# A nanobody against a Streptomyces AraC family regulator

The target is an AraC family transcriptional regulator from Streptomyces, possibly a single domain of it.

Target sequence: RAGRQVGLSDRQFAAVRELIDARLSEPLSLEDLASAAGLGVSQFARRFKARVGCPPHRYLVRVRVEQAARLLRAGSMPIAQVAAACGFSHQEHLSRVVRAHFGTTPAALRREG

Starting nanobody, numbered sequentially along the chain: QVQLVESGGGLVQPGGSLRLSCAASGFTFGIYAMGWFRQDPGKEREFVAALSWYSGYTAYADSVKGRFTISRDNAKNTLYLQMNNPKPEDTAVYYCAREGSFGNIRRRKAYGYWGQGTQVTVSS

Structure prediction before any mutation:
Amino acid sequence: RAGRQVGLSDRQFAAVRELIDARLSEPLSLEDLASAAGLGVSQFARRFKARVGCPPHRYLVRVRVEQAARLLRAGSMPIAQVAAACGFSHQEHLSRVVRAHFGTTPAALRREG
Amino acid sequence: QVQLVESGGGLVQPGGSLRLSCAASGFTFGIYAMGWFRQDPGKEREFVAALSWYSGYTAYADSVKGRFTISRDNAKNTLYLQMNNPKPEDTAVYYCAREGSFGNIRRRKAYGYWGQGTQVTVSS
């Protein structure tokens, strides 16, 4: 069983998720996330992937796009403002990620919400 | 170990209704996107509906919009597909699926865990 990793504990994952939620609109480095779990970067990345099934940066993007979808469905905030609130560099970036994840557009998410 | 068990399939008349259930275990329910797919013999599994975990966004194939509803009950670890006004074209084996890799929730490729399927037959 060499090479298999025990995933993050429930407490470690919860700490990472709390950090992501608290600083969603801000840059978050792998070092920031690893520190929240009390781990070095290499061990964090391995244990995170073992628990979640993907690298930490992909998960972060997923949380950001899901929150953007909540904001789009809940109200009329301009799409550029939604992008900023969720940590996307600009509206085009949010739109690409929305298409990649949901298979639709920000306008369609708003209408279907 | 991830397990998905579909139930609720069977014979239904056009214009009736049927509710499919998918009992889920072996993972934290409610943080993964989940979906329903269906398959005719000799064809690939076709997207029917998906539910995203945080936003609650629901996506449907055009052929079922307005007739089918995907939902979940996190307390029971169960995903549902309510099939109203089914048509003979909806006859298929229906599969519950859970996201395996974070990708396009409308695409089979994003789903890494599958149930065994439940047959739905809509009489003509």
């Amino acid at each position: 069983r060499a090479g298999r990793q025990v995933g993050l504990s429930d407490r470690q994952f919860a700490a990472v998720r709390e950090l992501i939620d608290a600083r969603l609109s801000e840059p978050l480095s792998l070092e920031d996330l690893a520190s929240a779990a009390g781990l070095g970067v290499s061990q964090f990345a391995r244990r995170f992937k073992a628990r979640v099934g993907c690298p930490p940066h992909r998960y972060l993007v997923r949380v950001r796009v899901e929150q953007a979808a909540r904001l789009l469905r809940a109200g009329s905030m301009p799409i550029a403002q939604v992008a900023a609130a969720c940590g996307f560099s600009h509206q085009e970036h949010l739109s690409r990620v929305v298409r990649a994840h949901f298979g639709t557009t920000p306008a369609a998410l708003r209408r279907e919400g | 170990q991830v397990q998905l068990v579909e139930s609720g399939g069977g014979l239904v008349q056009p214009g009736g209704s049927l509710r499919l259930s998918c009992a889920a275990s072996g993972f934290t329910f409610g943080i993964y996107a989940m979906g329903w797919f269906r398959q005719d013999p000799g064809k690939e599994r076709e997207f029917v509906a998906a539910l995203s975990w945080y936003s609650g966004y629901t996506a449907y194939a055009d052929s079922v919009k307005g007739r089918f509803t995907i939902s979940r009950d996190n307390a029971k670890n169960t995903l549902y597909l309510q099939m109203n006004n089914p048509k003979p074209e909806d006859t298929a084996v229906y599969y519950c699926a859970r996201e395996g890799s974070f990708g396009n929730i409308r695409r089979r490729k994003a789903y890494g865990y599958w149930g065994q399927g439940t047959q739905v037959t809509v009489s003509s």

All structures and binding effects here are computational predictions, with no experimental measurement behind them.

## The CDR3 and CDR2 loops

What does R106S do in the binder's CDR3? Predicted affinity is lower. The arginine hydrogen-bonds to the backbone of target F102 and lies against target G103, whereas serine keeps no steady contact, probably for lack of reach. Binder S55 gains contact with target R70, but the starting design stays.

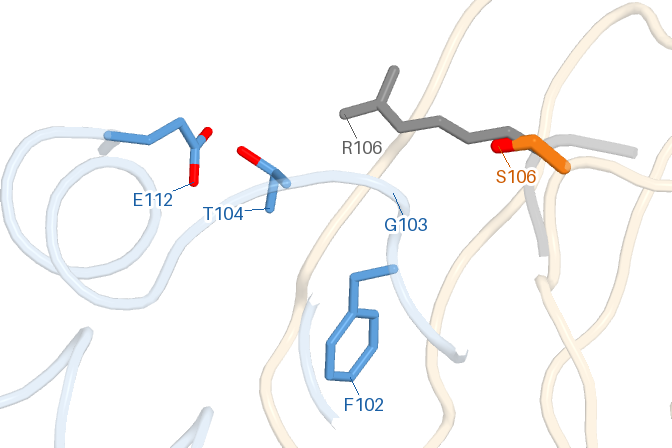
R106S near target F102, G103 and E112, with the old side chain gray, the new one orange and target residues blue. The close-ups each come from a single predicted structure, whose polar contacts are dashed; the discussion ignores those that don't recur across predictions.

What about R106T together with Y54S and Y57V in CDR2? The modelled interaction gets stronger, and this becomes the best design so far. Binder S54 gives up tyrosine's packing against target E66 and R70 but hydrogen-bonds to R70. Binder V57 keeps the hydrophobic contact with target F102 and L109 while losing R73 and E112, and T106 only grazes target F102.

Elsewhere, binder Y32 gains a hydrogen bond to the backbone of target V52, and the backbone of binder G103 switches from target H101 to R62. Smaller side chains may let the loops settle differently, though no single substitution can take the credit.

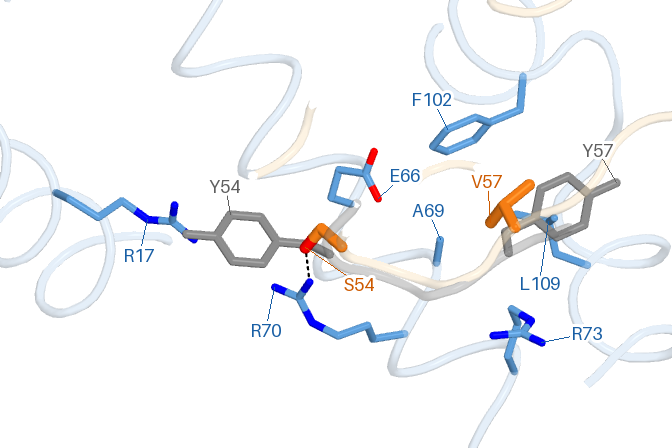
Y54S and Y57V with target E66, R70, R73, F102 and L109.

Can the binder take G56S in CDR2 with F102Y and N104Y in CDR3? The predicted effect is strongly negative, and no reliable pose emerges. Before the change, binder G56 brushes target R73, N104 bonds backbone to backbone with target A100, and binder F102 nestles among target V52, C54, R58, Y59 and R62. An added hydroxyl might fit that site poorly, but the substitutions cannot be separated.

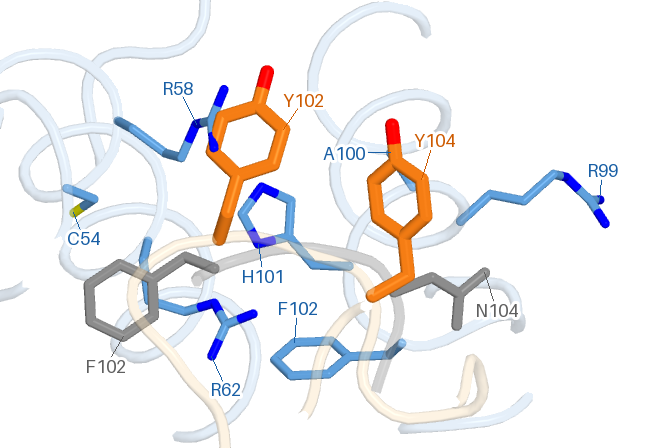
F102Y and N104Y, overlaid on the earlier pose, with target C54, R58, R62 and A100.

How does G100Q fare in CDR3? It is computed to be favorable and is carried forward in the best design so far. Glutamine, like glycine, hardly meets target G53, so its own contacts do not explain the result. The gains appear in CDR2, where binder W53 and S54 form hydrogen bonds to target E66. Replacing a flexible glycine may steady the binder indirectly.

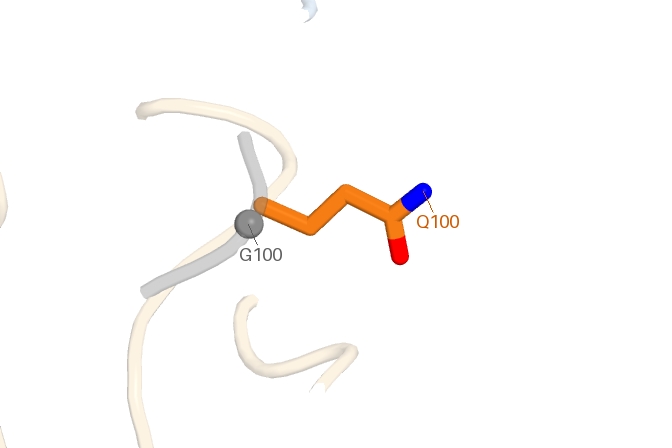
G100Q, with no target residue close enough to be drawn.

## CDR2 and the helix bearing target E66

What happens when S55T adds a methyl group to CDR2? Predicted affinity is much lower. The serine hydrogen-bonds to target E66, uses its backbone to bond to E66 and R73, and fits against E66, A69 and R70. Threonine keeps a bond to E66, but its backbone now bonds to R70.

The neighbors shift too. Binder V57 meets target E66 and R70, and the backbone of T58 bonds to target R73. Binder S52 loses target F102, and W53 loses target R62 and V63. The branched side chain seems to push the loop out of place.

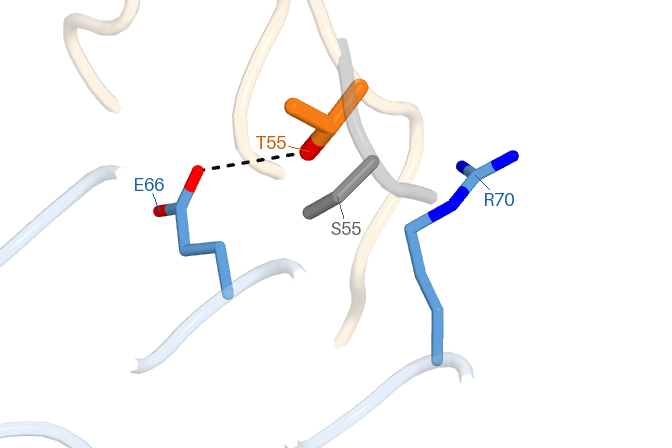
S55T with target E66 and R70, the old binder overlaid on the new pose.

And W53R, in the same loop? The modelled interaction gets far weaker. Tryptophan lies against target R17, R62, V63 and E66 and hydrogen-bonds to E66. Arginine forms a salt bridge with E66, keeps V63 and reaches Y59, but leaves R17 and R62, while binder S54 loses its backbone bond to E66. A positive charge probably suits this arginine-lined site less well than an aromatic ring.

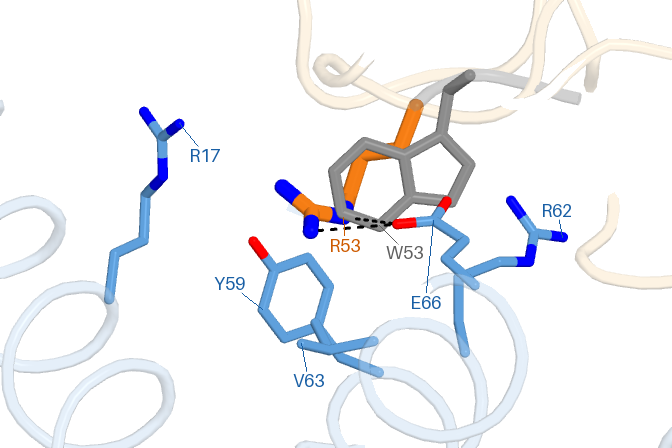
W53R among target R17, Y59, R62, V63 and E66.

Suppose Y32K in CDR1 comes with S54R and V57F? The combination is computed to be highly unfavorable, leaving the binder's placement uncertain. It replaces the binder residues that bond to the backbone of target V52, bond to target E66, and cover target F102 and L109, respectively. Any of the three could contribute, although the starting design shows that a ring can fit at position 57.

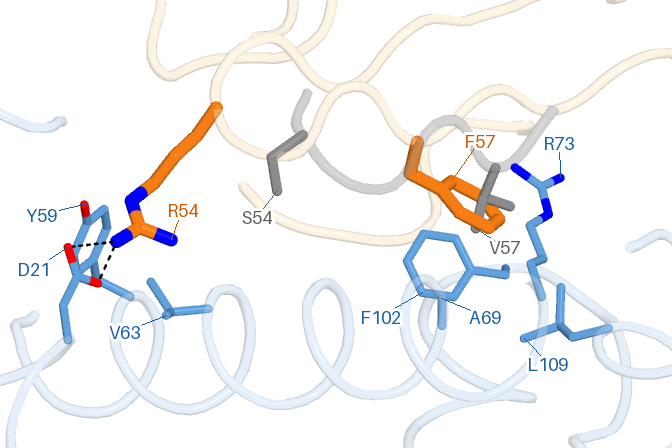
S54R and V57F with target D21, V63, R73, F102 and L109.

## Around target R62, F102 and L109

What follows from E99P in CDR3? The predicted effect is sharply negative, with no dependable complex. Binder E99 forms a salt bridge with target R62. Proline removes that charge and also constrains the backbone, so this variant alone cannot say which matters more.

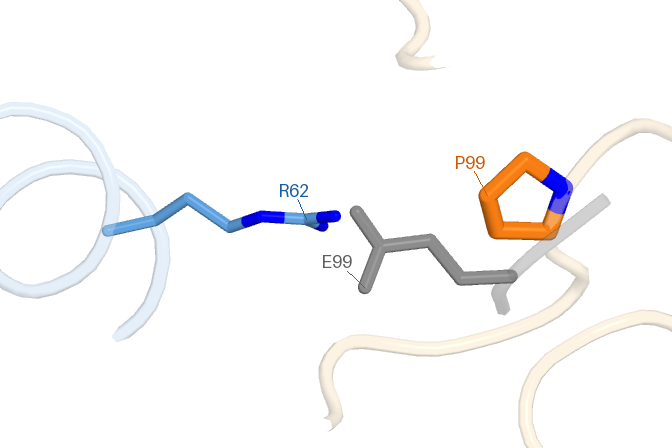
E99P beside target R62.

How does CDR2 respond to S54K, S55N and V57M together? Predicted affinity falls a long way, and the pose is unresolved. Both binder serines hydrogen-bond to target E66 in the best design so far, while V57 rests on target F102 and L109. Given S55T, crowding at position 55 is a plausible cause, but it is not isolated here.

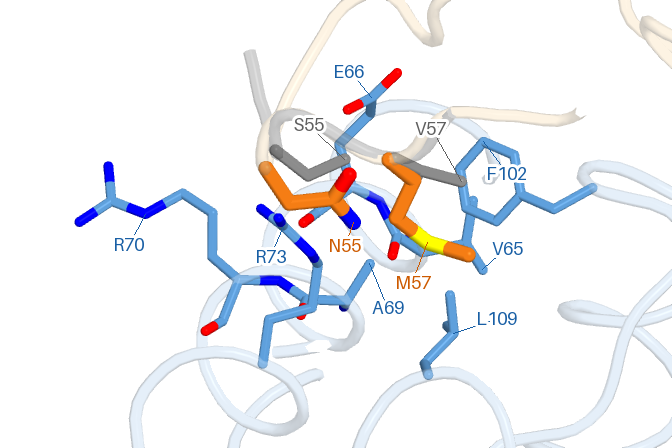
S55N and V57M, overlaid on the earlier pose, with target E66, R70, R73, F102 and L109.

What if Y32I, V57W and I105E change all three CDRs at once? The modelled interaction is much weaker, and no convincing arrangement appears. Binder position 32 loses the hydroxyl available to bond with target V52. Binder V57 and I105 both touch target F102, and I105 also pairs backbones with target H101. Bulk or negative charge may disturb that hydrophobic patch.

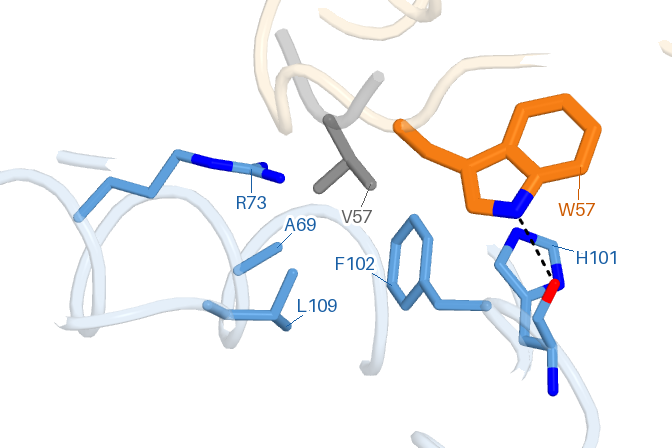
V57W near target A69, R73, H101, F102 and L109.

Does S55T behave differently alongside F102L and N104D in CDR3? This variant too is computed to be very unfavorable, and its pose cannot be trusted. Leucine removes the binder ring lying between target V52 and R62, and aspartate puts a charge beside target A100. Since S55T alone carries a large predicted penalty, we learn little about the other two.

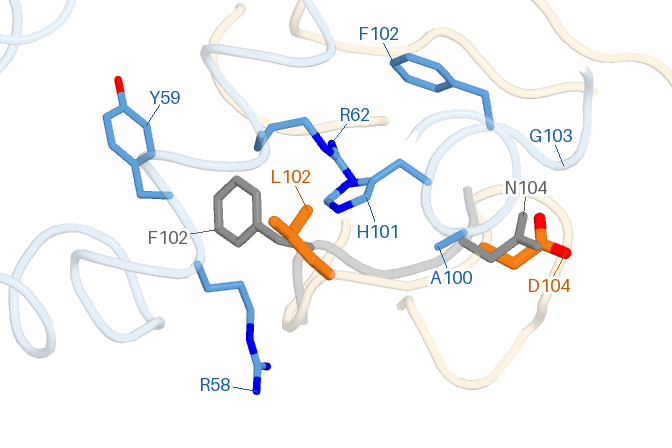
F102L and N104D, overlaid on the earlier pose, with target R58, Y59, R62 and A100.

## Binder position 53 and the span of CDR3

Where does W53F leave the binder? Predicted affinity is about the same, and tryptophan is retained. Phenylalanine keeps the packing against target R62 and E66 and the backbone bond to E66, but loses R17, V63 and the side-chain hydrogen bond. Set beside W53R, this suggests that an uncharged ring against R62 matters more than those extra contacts.

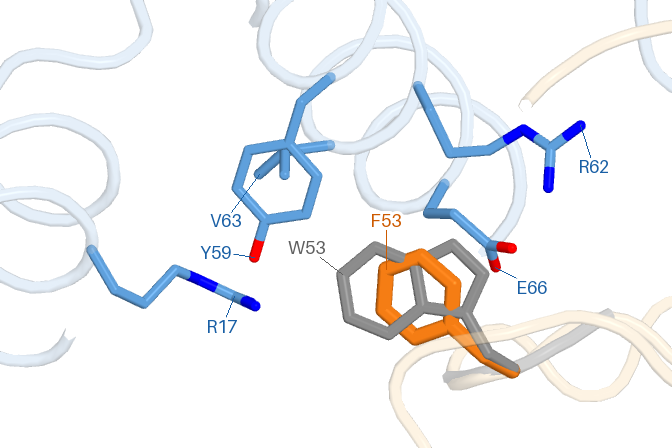
W53F among target R17, Y59, R62, V63 and E66.

What comes of T58K in CDR2 with G103L and N104R in CDR3? The predicted effect is negative. Binder position 58 has no lasting contact either way, and L103 keeps the backbone bond to target R62. Binder R104 trades its backbone pairing with target A100 for side-chain bonds to the backbones of target R99 and A100, and touches target G103. The lost pairing or added positive charge may be costly, but the contacts do not settle it.

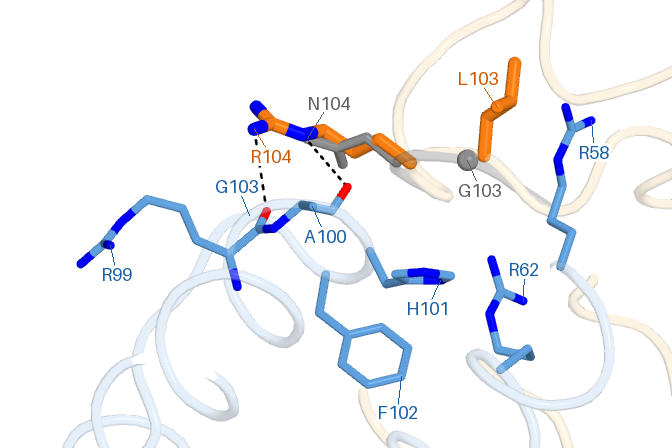
G103L and N104R with target R62, R99, A100 and G103.

What does E99S do in CDR3? Predicted affinity is far lower, with no credible pose. Serine lacks proline's backbone constraint, yet it likewise cannot form the salt bridge to target R62. The two variants together point to that charge pair as an anchor.

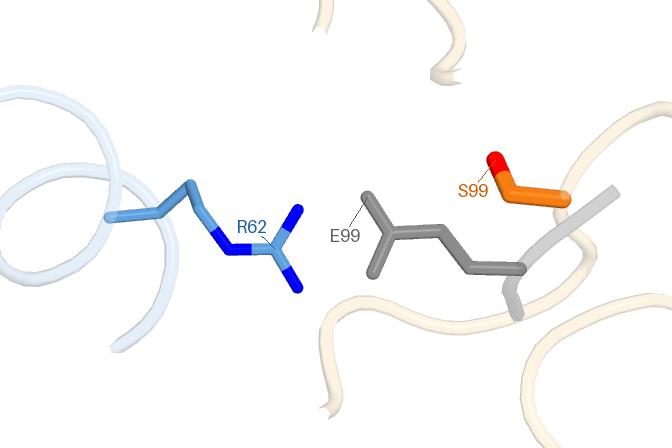
E99S beside target R62.

How do W53N and S55E in CDR2 combine with I105Y in CDR3? The modelled interaction weakens greatly, and the binder finds no well-defined position. Asparagine removes the ring against target R62, glutamate brings a like charge toward target E66, and tyrosine adds bulk beside target F102. Each could contribute.

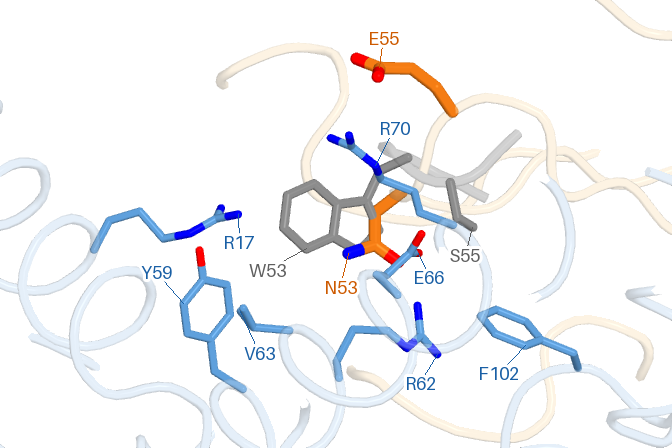
W53N and S55E, overlaid on the earlier pose, with target R17, R62, E66 and R70.

And S54G in CDR2 with Q100K and F102M in CDR3? The variant is computed to be unfavorable. Binder G54 gives up serine's bonds to target E66, and K100 remains marginal to target G53. Binder M102 still meets target C54, R58, Y59 and R62, but loses V52 and the backbone bond to R62. Binder W53 also loses a hydrogen bond to target E66, and S55 its contact with target A69. Both loops appear to loosen, with no one cause established.

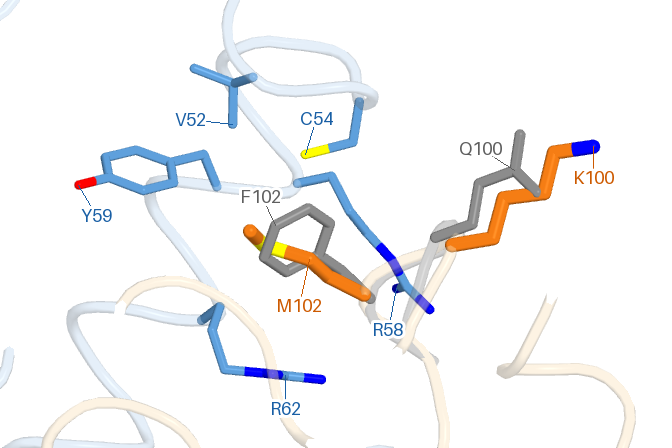
Q100K and F102M with target V52, C54, R58, Y59 and R62.

## The whole interface

The best design overall carries Y54S, Y57V, G100Q and R106T. Its predicted affinity is much higher than that of the start, and its interface is modelled with confidence.

Final sequence: QVQLVESGGGLVQPGGSLRLSCAASGFTFGIYAMGWFRQDPGKEREFVAALSWSSGVTAYADSVKGRFTISRDNAKNTLYLQMNNPKPEDTAVYYCAREQSFGNITRRKAYGYWGQGTQVTVSS

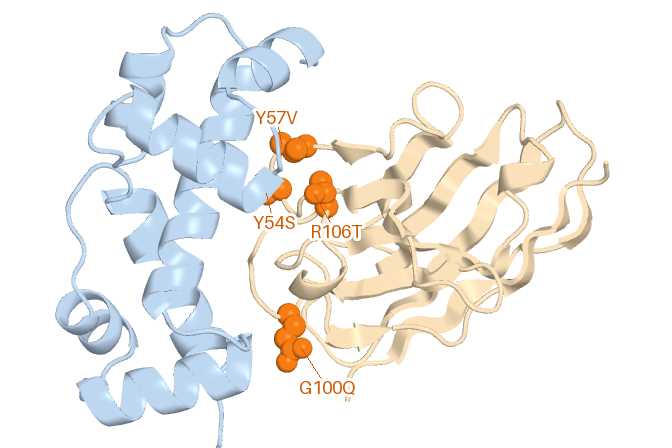
The final complex, with the target pale blue, the binder pale orange and side chains that differ from the start as orange spheres.

What does this target want? The predictions favor glutamate at binder position 99 to pair with target R62, an aromatic ring at 53, and serine at 55 within a hydrogen-bond network from binder positions 52 to 55 around target E66. They also prefer glutamine to glycine at 100, apparently for indirect reasons.

With less certainty, because these positions changed only in groups, they favor serine at binder 54, tyrosine at 32 and phenylalanine at 102. The same holds for valine at 57 and isoleucine at 105 against target F102, and for keeping the backbone bonds of binder 103 to 105. They argue against losing the charge at 99, placing arginine at 53, or enlarging 55 by even a methyl group.